Scientist: The target is a tail protein from Chromatiaceae, possibly just one domain of it: MSTQAQRILDQLVVWLEEIQTANGYHTDAGLEVRTEQDRNDAPLEPCLLLLDEDASYNPATSGRRGTWSQTYTIEALVHDDGAGRRLAREVLADIHRALSRRLTDWPPTAGVSSMRESTREIPRRPSDSDWLTPSVTIDIDFVDKED

The starting minibinder is: MSLRYTLQPAADGQYRATVVLRDPDGREFPVTATGADAEALVDAAWEEALRSYREHREAYRRRR

Colleague: Every structure and outcome here comes from a computer prediction, and none is measured in an assay.

Scientist: The first variant has V20T and E47D. V20, on the binder's second strand, has no steady target contact. E47, on the helix, touches target M1, S2 and R7 and hydrogen-bonds to that S2. What happens?

Colleague: Predicted binding is stronger, so this becomes the parent, the design that new substitutions build on. T20 stays out of contact, D47 keeps the same partners, and binder D43 gains a salt bridge to target K145. The shorter acid may seat the helix better, though T20 could also contribute.

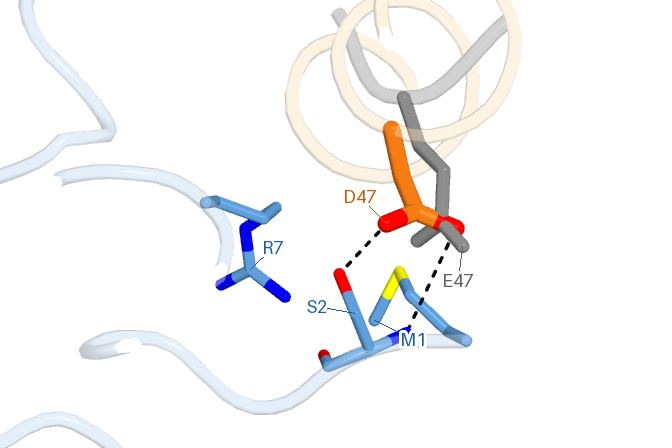
E47D beside target M1, S2 and R7, with the old side chain gray, the new one orange and target residues blue. These views use one predicted model apiece and draw its polar contacts as dashes; only those that persist from model to model count as bonds in the text.

Scientist: What about Y5A with R61D? Y5, on the first strand, lies against target P107 and P108, while R61, late in the helix, grazes target E17 and V33.

Colleague: Predicted affinity is far lower, and no reliable binding pose emerges. Alanine removes a ring well suited to stacking on prolines, and aspartate could repel target E17. Either might be responsible.

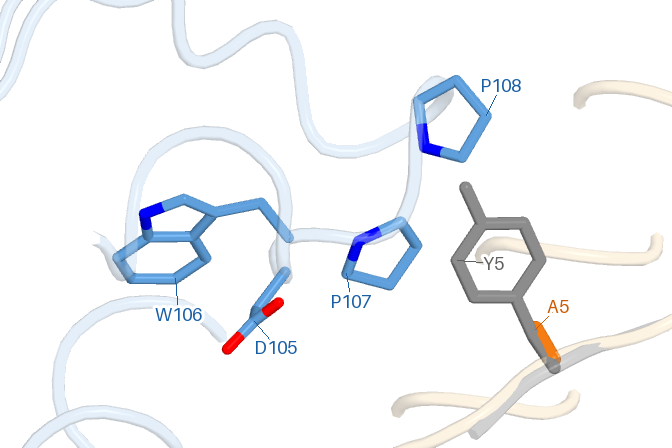
Y5A overlaid on the parent's pose, near target W106, P107 and P108.

Scientist: Suppose that proline-facing tyrosine takes Y5F, together with Q8E on the same strand, where Q8 has no lasting target contact.

Colleague: The pair is predicted to impair binding severely, leaving the binder's placement uncertain. Phenylalanine keeps the ring and glutamate adds a negative charge, but the parent's contacts don't explain so large a loss.

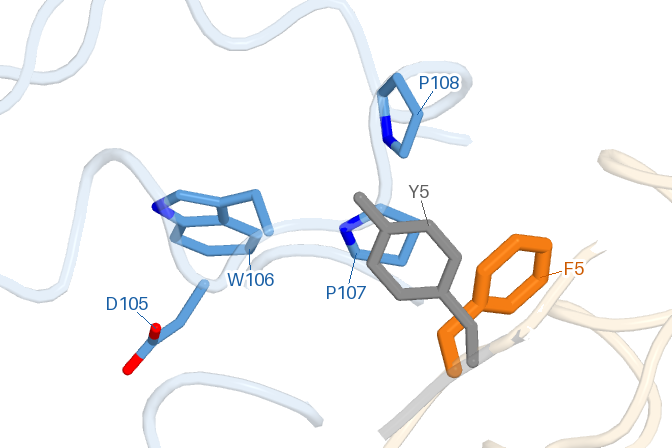
Y5F superimposed on the parent's pose, by target W106, P107 and P108.

Scientist: How do S2E and R57A fare? Binder S2, on the first strand, hydrogen-bonds to target W15, and R57 on the helix forms a salt bridge with target E17.

Colleague: They come out far behind in the prediction, with no dependable complex to inspect. Alanine cannot pair with E17, and glutamate may be too long to reproduce the serine's bond, so both are plausible causes.

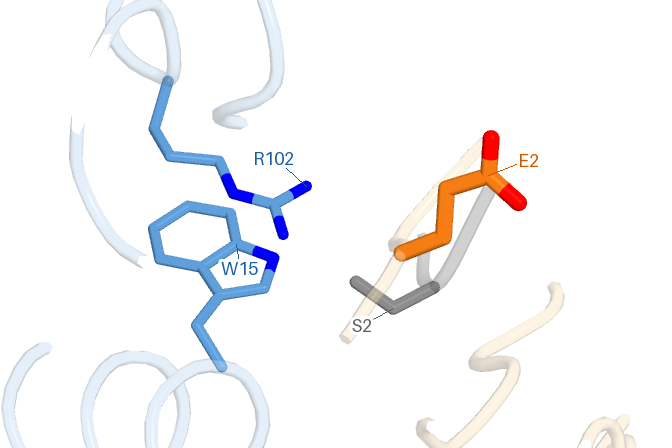
S2E placed on the parent's pose, with target W15 and R102.

Scientist: Take Y5M with W46L. Y5 covers the target prolines. W46, in mid-helix, nestles among target R7, Q11, W106, P107 and A110, and hydrogen-bonds to Q11.

Colleague: The predicted effect is strongly negative, and the model cannot place the binder with confidence. Both replacements are hydrophobic, but neither offers a flat aromatic face. Leucine probably also underfills the tryptophan's site, and its side chain cannot bond to Q11.

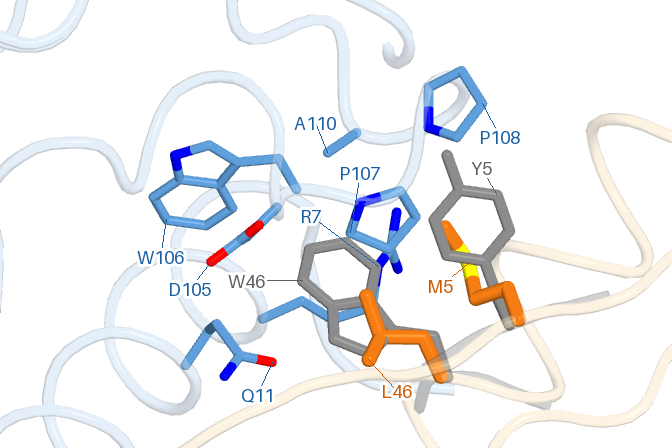
W46L and Y5M overlaid on the parent's pose, with target R7, Q11, W106, P107, P108 and A110.

Scientist: And Y5E at the prolines, plus Y53W? Y53, on the helix, rests on target V14 and E17 and hydrogen-bonds to E17.

Colleague: Predicted binding is much weaker, without a trustworthy pose. A charged glutamate is likely a poor partner for nonpolar proline rings, while tryptophan adds bulk and removes the tyrosine hydroxyl.

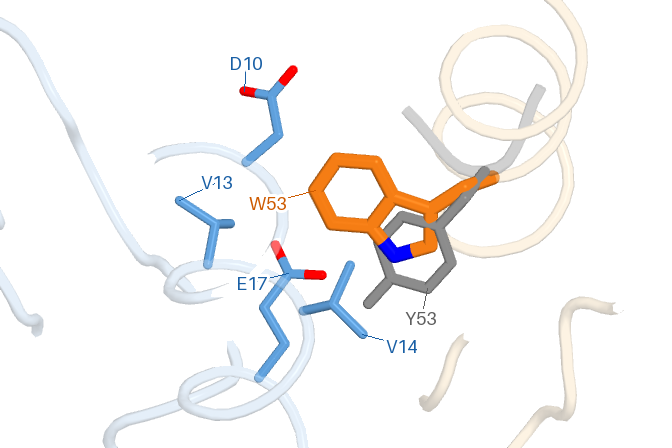
Y53W with target D10, V13, V14 and E17.

Scientist: What do D43E and L50I do? Both are on the helix. D43 hydrogen-bonds to target T109 and pairs with K145, and L50 sits against target R7, D10 and Q11.

Colleague: They are predicted to impair binding greatly. The binder shifts, E43 keeps T109 but trades K145 for R7, and I50 loses R7. Binder L3 also leaves target P107, and binder L21 leaves V14. Charge and hydrophobicity are conserved, so side-chain length or branching seems to matter here.

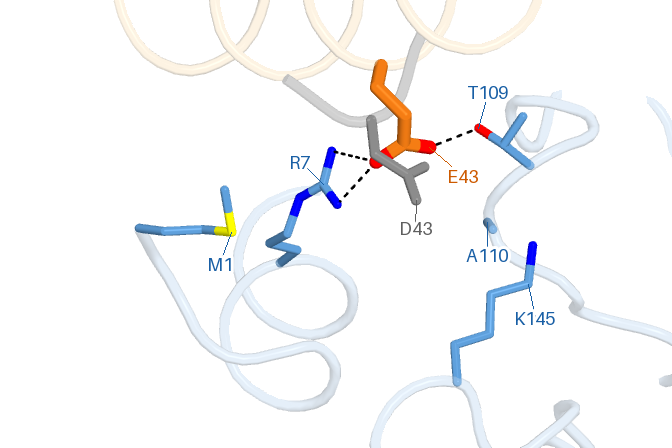
D43E among target R7, T109, A110 and K145.

Scientist: Consider E39N and D43Q. These helix acids both form salt bridges with target K145, and both touch T109.

Colleague: Predicted affinity drops sharply, and no pose is convincing. Amides can hydrogen-bond but carry no charge, so the likely cost is the lost attraction to this basic part of the target.

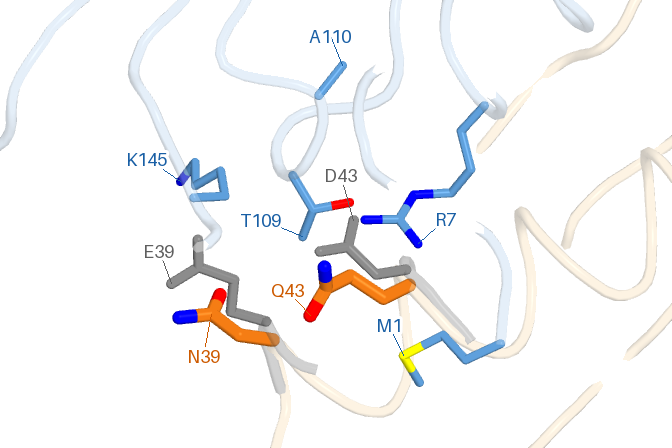
D43Q and E39N near target R7, T109 and K145.

Scientist: What if Y5D and Y53N replace the tyrosine on target P107 and P108 and the one on target V14 and E17?

Colleague: That variant falls far behind the parent in the prediction. D5 has no stable contact, and N53 still touches V14 but loses E17. Small polar side chains probably lack the reach and surface of the rings.

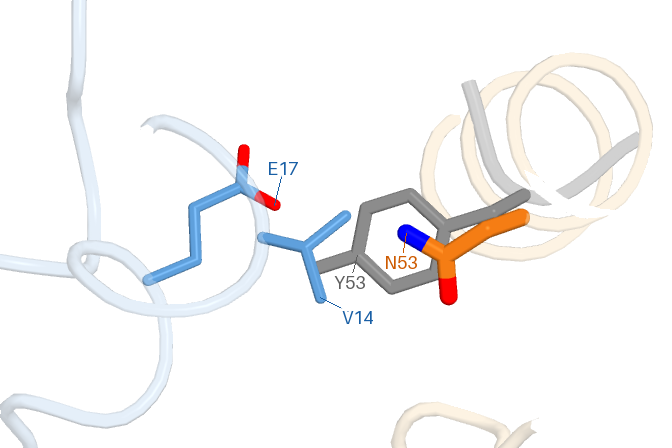
Y53N beside target V14 and E17.

Scientist: How about combining D43E and Y53W? In the parent, D43 engages target T109 and K145, and Y53 engages V14 and E17.

Colleague: The predicted effect is large and negative. E43 again pairs with R7 instead of K145, and now loses T109 too. W53 spreads over target D10, V13 and V14 but gives up E17. Broader coverage apparently fails to make up for the lost polar pairings.

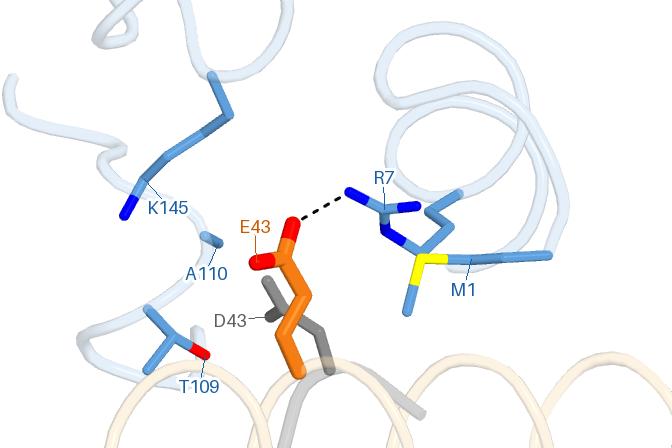
D43E shown with target R7, T109, A110 and K145.

Scientist: Next come L3M and Y53K. L3, on the first strand, touches target P107, and Y53 lies on V14 while bonding to E17.

Colleague: Binding is predicted to be far weaker, and the binder's position is unresolved. Lysine could in principle pair with E17, but may cover V14 less well than a ring. The more flexible methionine could also be at fault.

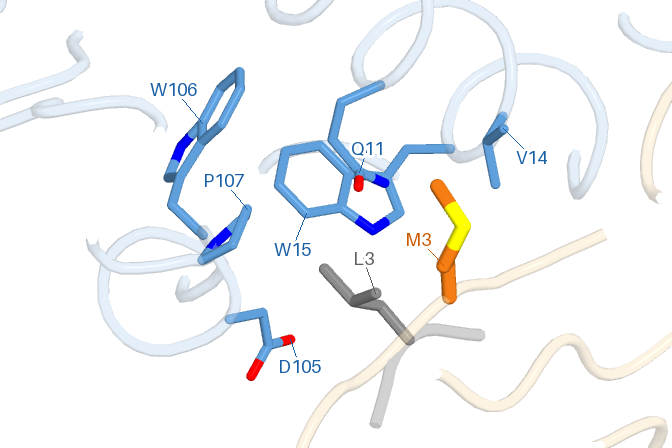
L3M near target Q11, V14, W15 and P107.

Scientist: What of V42R with D47E? V42, on the helix, contacts target T109. D47 touches target M1, S2 and R7, bonding to the serine's backbone and side chain.

Colleague: Predicted affinity is much lower. R42 still meets T109, while E47 loses R7 and the bond to the serine's side chain. Glutamate made those contacts in the starting design, so the bulky, positive arginine may be disturbing the fit.

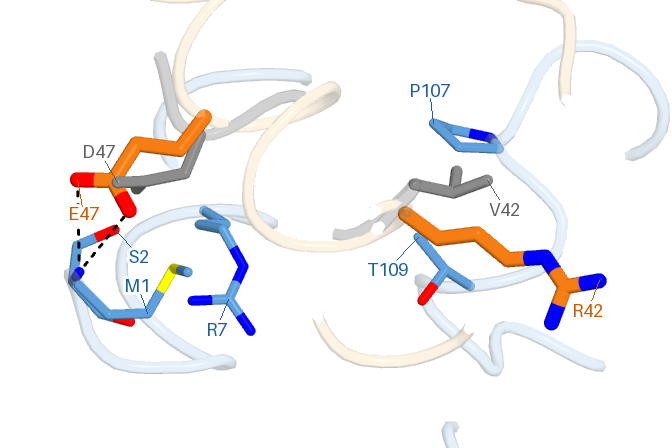
D47E and V42R with target M1, S2, R7, P107 and T109.

Scientist: And S2F with L21Q? Binder S2 bonds to target W15, and L21, on the second strand, leans on target V14.

Colleague: This pair comes out behind in the prediction. F2 only brushes target W15 and R102, and Q21 swaps V14 for a hydrogen bond to target Q11. Those new contacts seem to be worth less than the old ones.

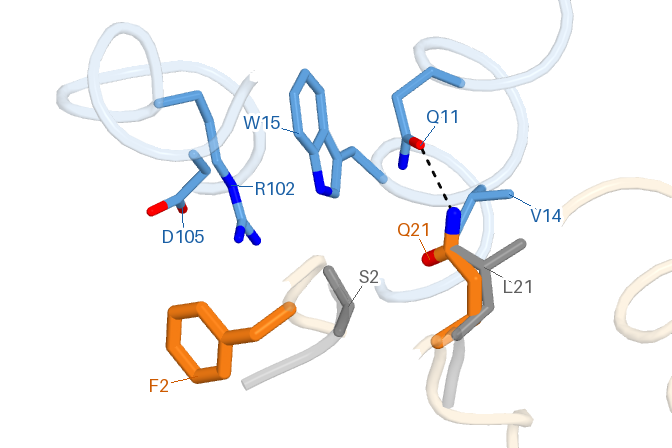
S2F and L21Q with target Q11, V14, W15 and R102.

Scientist: Suppose Y5F is paired with L21V. Y5 lies on target P107 and P108, and L21 on V14.

Colleague: That is predicted to improve binding, and the variant becomes the parent. F5 keeps both prolines, while V21 has no steady contact. Binder L7 gains target P108, W46 gains I8, and E39 forms a salt bridge with R65, although binder S2 releases W15. The binder may settle more snugly, but neither substitution can be credited alone. The hydroxyl at position 5 looks dispensable, which casts suspicion on Q8E in the earlier pairing.

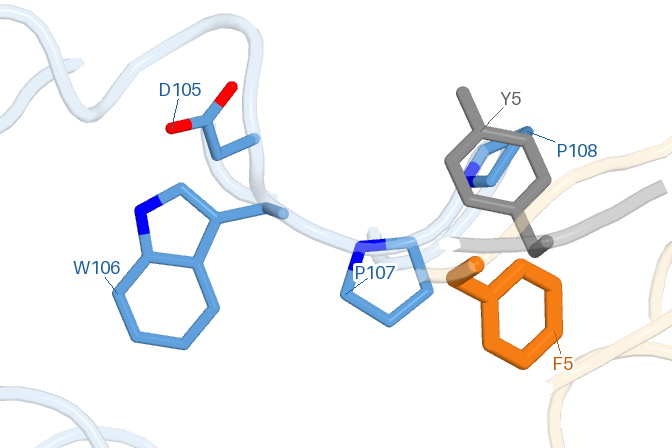
Y5F beside target W106, P107 and P108.

Scientist: On that parent, what about D47F and R54K? D47 touches target M1 and hydrogen-bonds to target S2. R54, further along the helix, forms a salt bridge with target D10.

Colleague: The predicted effect is heavily negative. K54 keeps the bridge, but F47 barely reaches target S2 and R7 and loses the hydrogen bonds. Binder L7 also loses P108, and E39 loses R65. The target's N-terminus probably needs a polar partner.

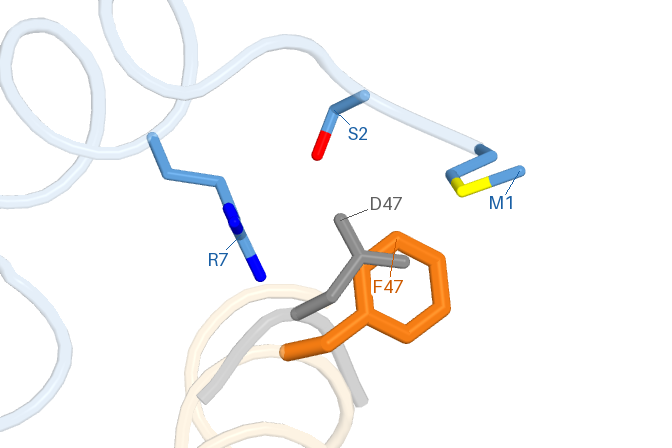
D47F near target M1, S2 and R7.

Scientist: And if those residues, facing the target's N-terminus and D10, take D47W and R54D?

Colleague: Predicted binding is far weaker. W47 lies against target M1 and S2 without hydrogen bonds, and D54 makes no lasting contact, plausibly repelled by D10. The same L7 and E39 contacts disappear, hinting that a large ring at 47 unsettles the wider interface.

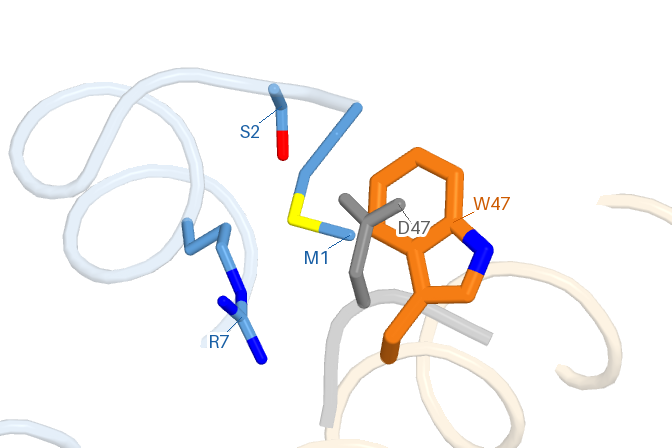
D47W near target M1, S2 and R7.

Scientist: What happens with D43N and R57K? D43 now forms salt bridges with target R7 and K145, and R57 with target E17.

Colleague: Predicted affinity is lower. K57 preserves its bridge, whereas N43 merely touches R7. That points to the lost negative charge, though the lysine may contribute.

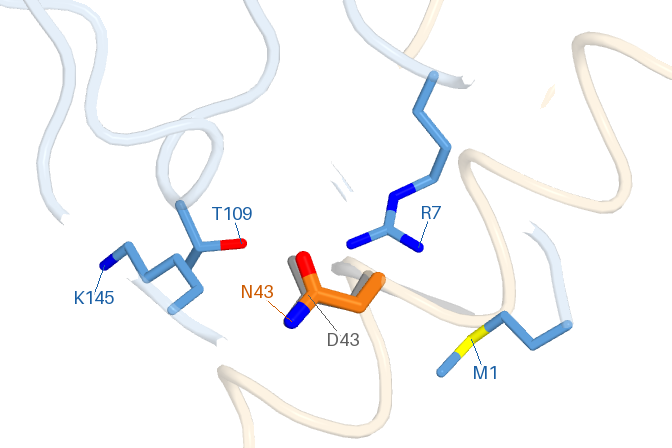
D43N with target R7, T109 and K145.

Scientist: Which design is best overall?

Colleague: The one carrying Y5F, V20T, L21V and E47D. Its predicted binding is far stronger than the starting design's, and its interface is modelled with confidence: MSLRFTLQPAADGQYRATVTVRDPDGREFPVTATGADAEALVDAAWDEALRSYREHREAYRRRR

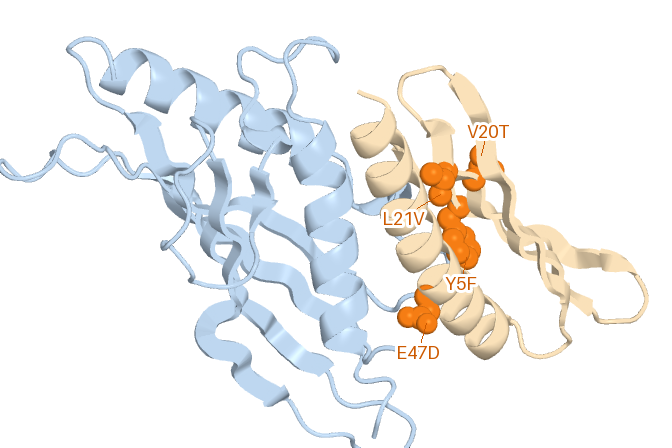
The final complex, with the target pale blue, the binder pale orange and side chains that differ from the start as orange spheres.

Scientist: So what does this target want from a binder?

Colleague: The predictions favor a nonpolar center flanked by matched charges, though paired substitutions leave individual roles inferred. Tryptophan at binder position 46 fills the site between the target's R7 to Q11 stretch and its W106 to A110 loop. An aromatic ring at 5 covers target P107 and P108, with L7 and V42 also against P108. Binder L3 meets target V14, and L50 meets R7 and D10. The shorter valine at 21 works without a steady contact of its own.

Around that center, the predictions favor glutamate at 39 for target R65 and K145, aspartate at 43 for R7 and K145, and aspartate at 47 for target S2. Tyrosine at 53 both covers V14 and bonds to E17, while arginines at 54 and 57 pair with target D10 and E17.

The changes to avoid, judging by the predictions, are removing the rings at 5 or 46, replacing Y53, neutralizing or lengthening D43, putting aromatic bulk at 47, and placing acids opposite target D10 or E17.